Swapping side chains on a minibinder for an RNA 2',3'-cyclic phosphodiesterase

The target was an RNA 2',3'-cyclic phosphodiesterase from Calditerrivibrio nitroreducens. Its site was made of strands and loops, with basic side chains set among hydrophobic and aromatic ones.

Target sequence: MRSFIALDLKEDNKKSILNYVSGFRGILVGKFIPESQLHSTLFFFEDFKGNLNDLKAFFKEVAFSPFDLEITGFDYFSFKDNPTILFLKYKTQRLYDYYKHLKDFLDRYKISYDKKPFKEHITVCRIKKVDDLDLFRRRILSANETFFPVTITVPSISFYRSKLMSSGPVYEKLFSLGGV

Starting binder: MLSKEVEEAIRDLQLFVQGAQVGDGYGDGFGLDALEKILRVFEENPDVELDEETKKAIEILREVLRKNQ

The 69-residue binder had three helices, and the loop between the first two lay across the site. All structures and outcomes here were computed, and none was checked by experiment. Each variant was built on and compared with the best design so far, called the parent.

For A20G/D28F, the takeaway was a large gain in predicted binding. The binder's loop residue D28 had made a salt bridge with target R126 and a hydrogen bond to Y171. F28 instead packed against target I33, H39 and T123, keeping a backbone hydrogen bond to R126. Binder G29 and F30 also engaged that arginine, while D24 lost its salt bridge to it. Position 20, in the first helix, only grazed the target before and after. Burying a ring plausibly beat an ion pair, though neither swap was tested alone. This variant became the parent.

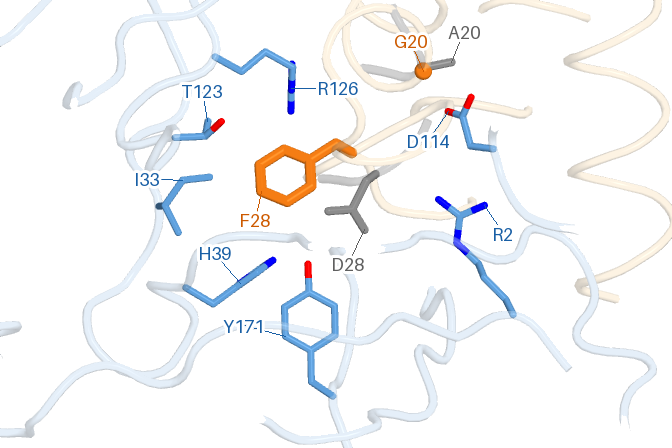
D28F/A20G near target I33, H39, T123 and R126, with old side chains gray, new ones orange and target residues blue. The close-ups each come from a single predicted structure, whose polar contacts are dashed; a bond that most other predictions lack is treated as absent in the text.

With that parent as the baseline, L15Y/D24T sharply lowered predicted affinity, and the model could not place the binder reliably. In the first helix, L15 had rested on target T84, R126, I127 and K128. In the loop, D24 had hydrogen-bonded to target H121 and T123, which the shorter, uncharged threonine may have struggled to do.

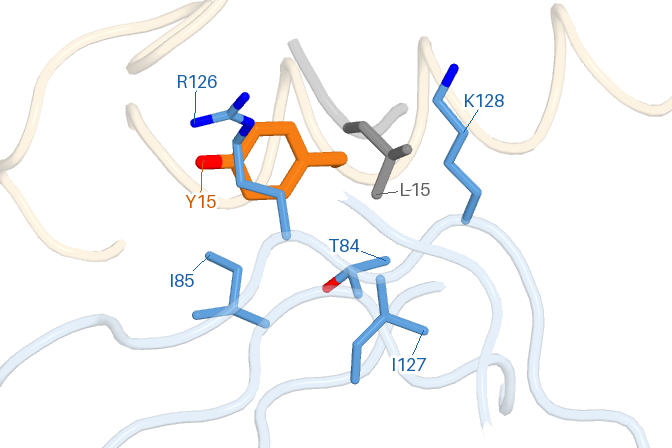
L15Y beside target T84, R126, I127 and K128.

In variant V22Q/V64N, computed affinity fell steeply, leaving no trustworthy pose. Binder V22, in the first helix, had sat against target F77 and I85, a greasy patch that probably suited an amide poorly. V64, in the third helix, had scarcely met the target.

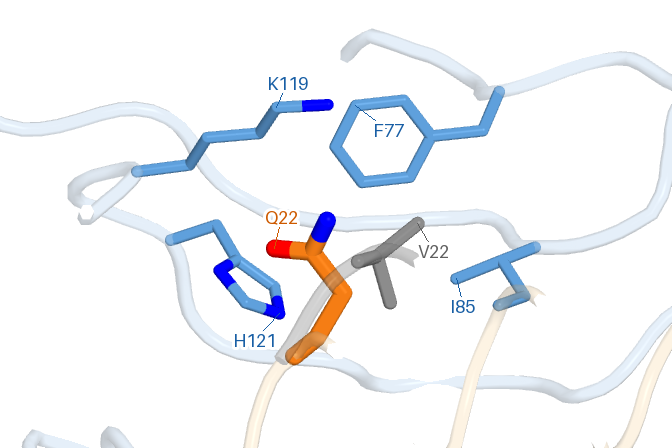
V22Q laid onto the parent's pose, near target F77 and I85.

Against the parent, G27Q/V64Y was predicted to make a far poorer binder, with an uncertain placement. Binder G27 and V64 had only skimmed the target, so lost contacts did not explain this. The loop may have needed glycine's flexibility, or the larger side chains may have lacked room.

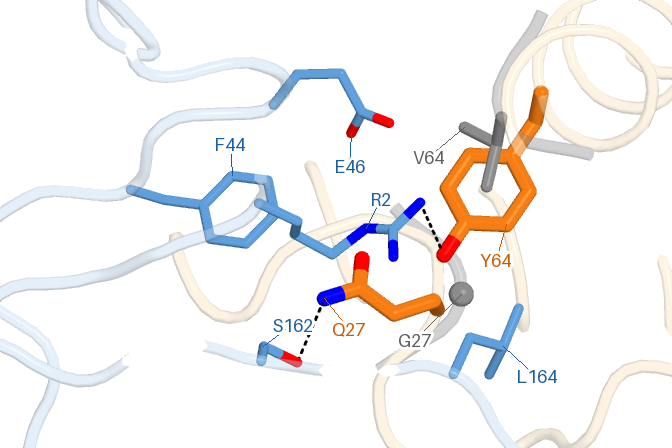
G27Q/V64Y near target R2, F44, E46 and L164.

The change R11K/L15F, both in the first helix, brought a large decline in modelled binding. Binder R11 had brushed target K128, and K11 found no stable partner. F15 still lay on target T84, I127 and K128 but no longer on R126. Binder V22 also lost target I85, and Y26 lost its backbone bond to target E46, hinting that the bulkier ring shifted the fit.

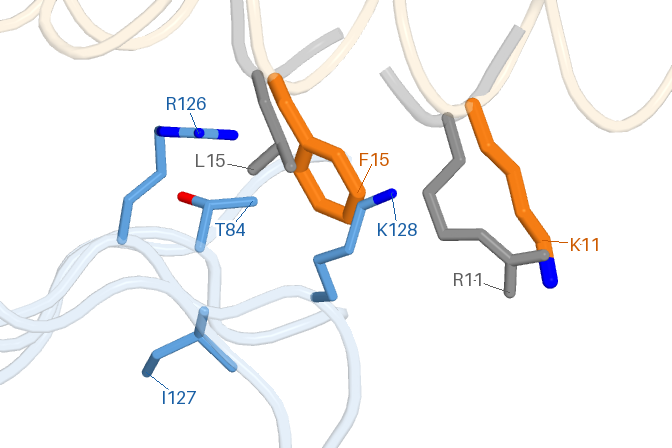
R11K/L15F beside target T84, R126, I127 and K128.

Benchmarked against the parent, Q18L/G29Q came out far lower for predicted binding. In the binder's first helix, L18 kept glutamine's packing on target F79 and T84 but could not hydrogen-bond to T84. In the loop, Q29 reached target K31, I33 and R126 and hydrogen-bonded to Q37, yet gave up glycine's backbone bond to R126. The new contacts apparently did not make up for the old ones.

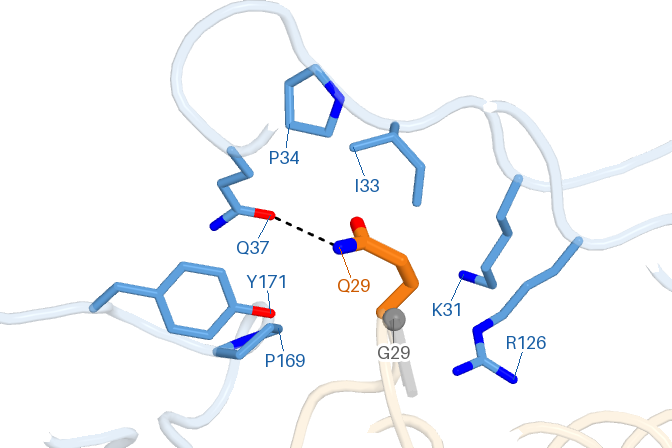
G29Q near target K31, I33, Q37 and R126.

The takeaway for Q21E/L32M was that predicted binding improved. Binder Q21, in the first helix, had hovered near target K116 and K119. E21 packed on K116, formed a salt bridge with it and made a backbone hydrogen bond to K119. In the second helix, M32 kept leucine's packing on target L164 and its backbone bonds to M165 and S166, but lost the packing on M165. Pairing an acid with a lysine was the likelier source of the gain, although the swaps were not separated. Both were carried into the new parent.

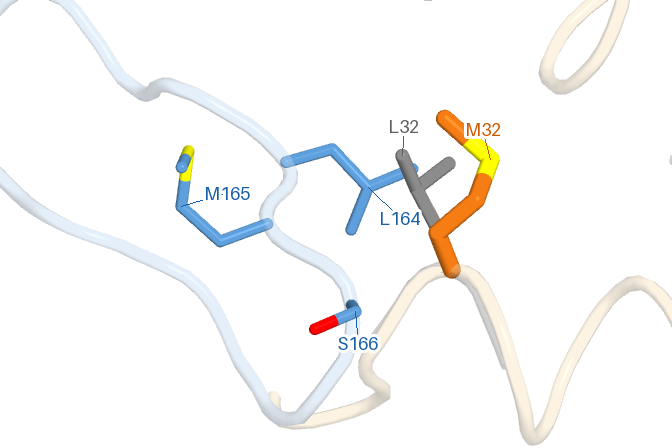
L32M beside target L164, M165 and S166.

Measured against this parent, L15Y/G29M greatly reduced predicted affinity. Binder Y15 kept leucine's partners and added a hydrogen bond to the backbone of target K128. M29 packed on target K31, I33 and R126 but lost glycine's backbone bond to K31. Elsewhere, despite some added packing, binder D12 lost its salt bridge to target K128 and E21 its bond to K119. The extra bulk may have disturbed the surrounding fit.

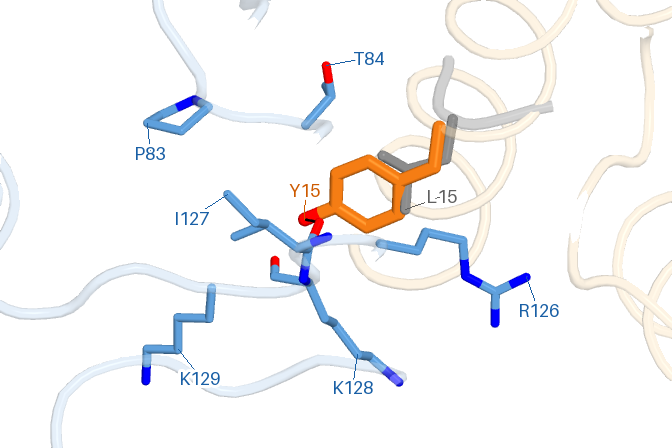
L15Y among target T84, R126, I127 and K128.

Variant L15G/G31A had much lower computed affinity and no dependable pose. Glycine removed the binder side chain that had covered target T84 and I127, and may also have loosened the helix. Alanine added a methyl group where the binder's loop ran lightly past target residues L164 to G168.

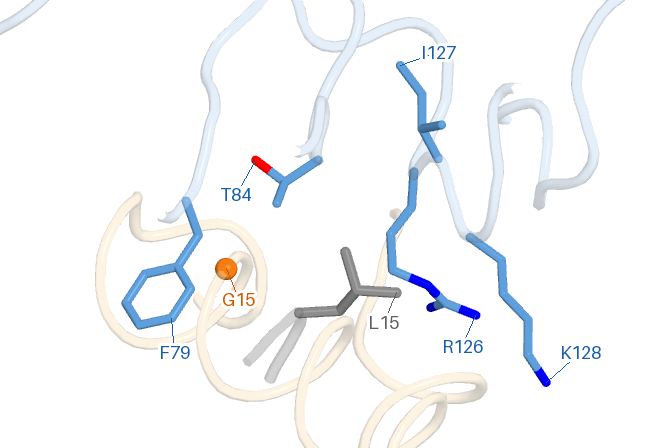
L15G laid onto the parent's pose, near target T84, R126, I127 and K128.

Relative to the parent, G31W/D33R was expected to bind far more weakly, and its position was unresolved. Binder D33, in the second helix, had packed on target S166 and shared a backbone hydrogen bond with it. Large side chains at positions 31 and 33 could have crowded that close approach, and arginine brought positive charge to an already basic site.

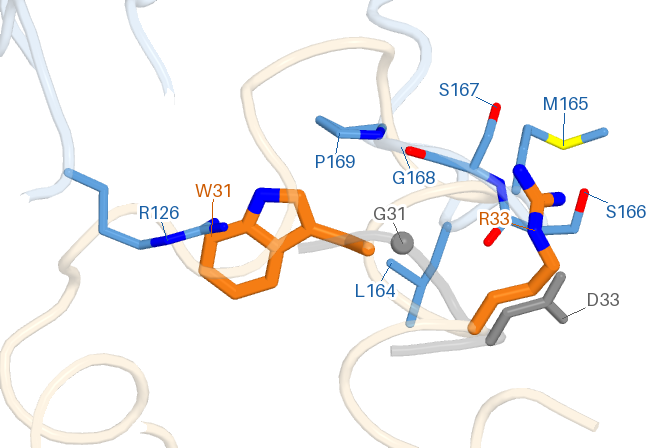
G31W/D33R laid onto the parent's pose, near target M165, S166, S167 and G168.

With G31H/D33E, the modelled outcome was a decline in binding. Binder H31 hydrogen-bonded to the backbone of target S166 and packed on S167 and G168. However, E33 retained only a faint contact with S166, and both it and binder M32 lost their backbone bonds to that serine. Binder G29 also lost its bond to target K31. The backbone pairing seemed to be worth more than what histidine added.

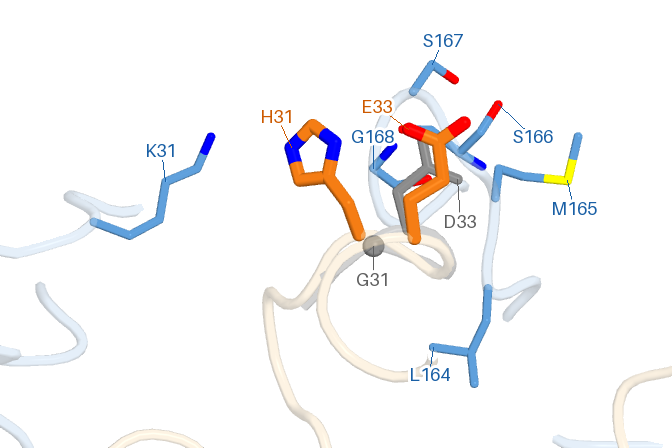
G31H/D33E beside target M165, S166, S167 and G168.

Compared with the parent, Q18K/E21L placed far lower for predicted binding, without a convincing pose. The swaps replaced the binder glutamine bonded to target T84 and the glutamate paired with target K116. Leucine could not form that salt bridge, and lysine may have been unwelcome near the target's own positive charges.

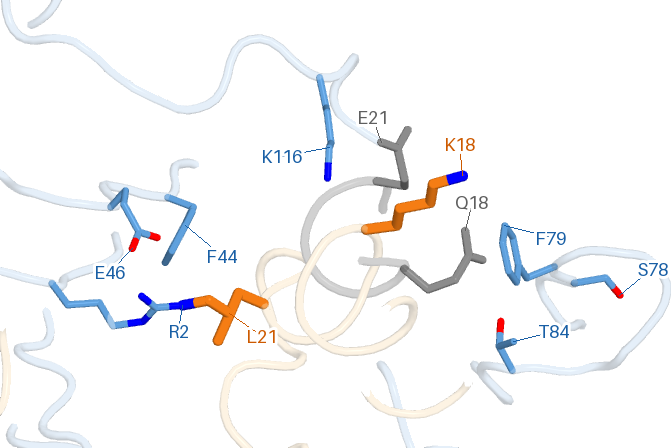
Q18K/E21L near target F79, T84 and K116.

For F28V/A34E, the upshot was much weaker predicted binding. Binder V28 kept the backbone bond to target R126 but touched F44 in place of I33, H39 and T123, suggesting that valine was too small to stand in for the ring. In the second helix, A34 had only grazed target S166. E34 formed a salt bridge with target K31, while binder G29 lost its backbone bond to that lysine.

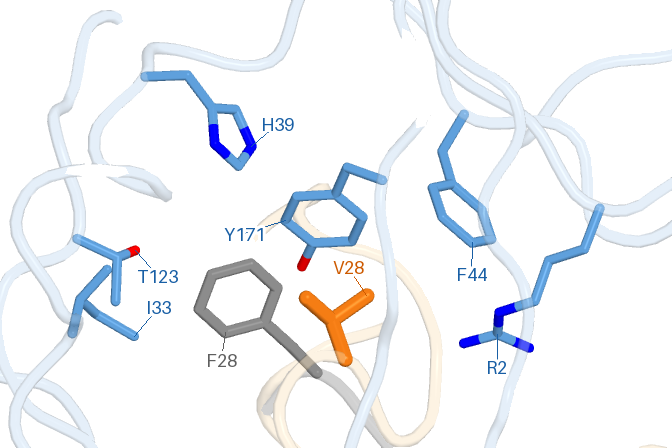
F28V near target I33, H39, F44 and T123.

Taking the parent as the baseline, F30A/K67Y cut computed affinity heavily, and no reliable pose emerged. The binder's loop residue F30 had lain against target R126, a favorable pairing of ring and arginine that alanine could not reproduce. K67, in the third helix, had made only marginal contact with target D47, making position 30 the more likely cause.

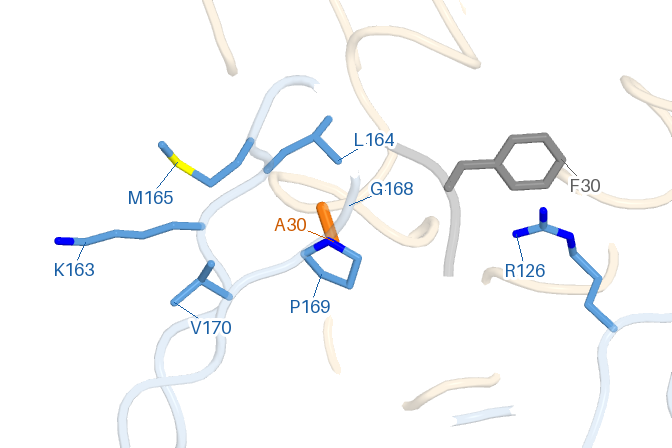
F30A laid onto the parent's pose, near target R126, L164 and P169.

In variant Q14Y/V22A, predicted affinity dropped a long way and the binder's placement was doubtful. In the first helix, Q14 had leaned on target F79, where tyrosine may have been too bulky. Alanine at binder position 22 probably fell short of target F77 and I85.

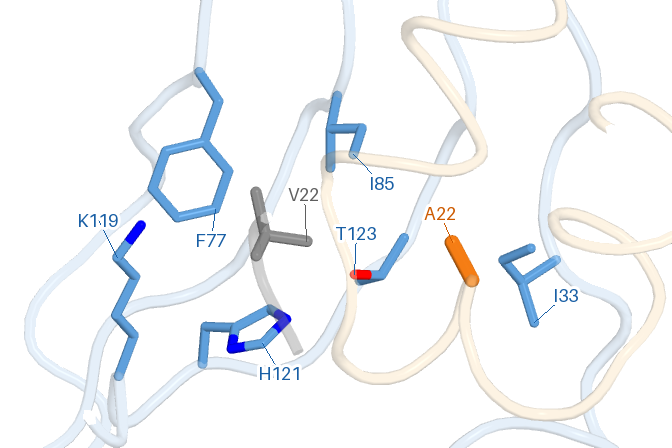
V22A laid onto the parent's pose, near target F77 and I85.

Set against the parent, V22G/D33S was predicted to be a far worse binder, again with no settled pose. Glycine left the binder no side chain to offer target F77 and I85, while serine replaced the aspartate that had rested on target S166. Either swap could have been responsible.

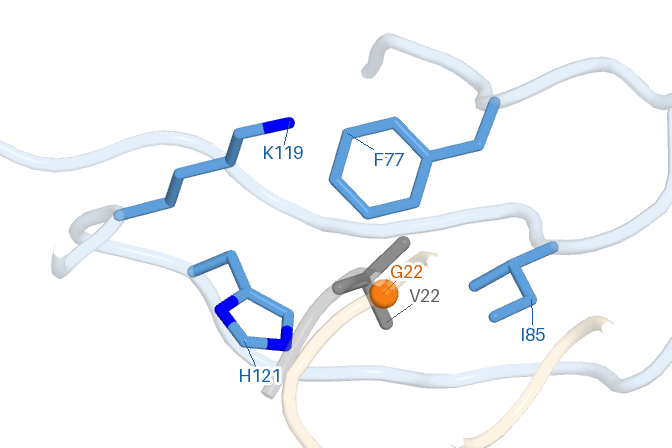
V22G beside target F77 and I85.

The best design overall carried A20G/Q21E/D28F/L32M. It was predicted to bind far better than the starting binder, with a confidently modelled interface.

Final binder: MLSKEVEEAIRDLQLFVQGGEVGDGYGFGFGMDALEKILRVFEENPDVELDEETKKAIEILREVLRKNQ

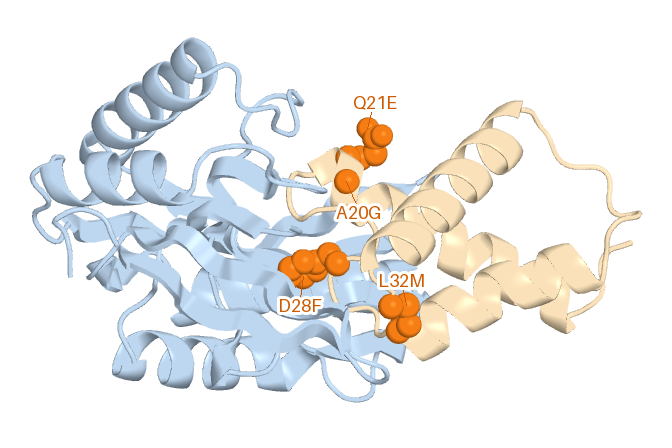
The final complex, with the target pale blue, the binder pale orange and side chains that differ from the start as orange spheres.

Because the swaps came in pairs, the preferences at single positions are inferences. In the binder's loop, the predictions favored an aromatic ring at 28 against target I33, H39 and T123, another at 30 against R126, and aspartate at 24 for H121 and T123. They also favored glycines at 27, 29 and 31, and intact backbone bonds from binder positions 32 and 33 to target S166, with a hydrophobic side chain at 32 resting on L164.

Along the binder's first helix, the predictions favored medium-sized aliphatic side chains: leucine at 15 for target T84 and I127, and valine at 22 for F77 and I85. Glutamines at 14 and 18 suited target F79 and T84, and acids at binder positions 12, 21 and 53 met target K128, K116 and K80. The changes to avoid, on these predictions, were aromatic rings or glycine at 15, smaller or polar residues at 22, loss of either loop phenylalanine, and new side-chain contacts bought at the cost of backbone hydrogen bonds.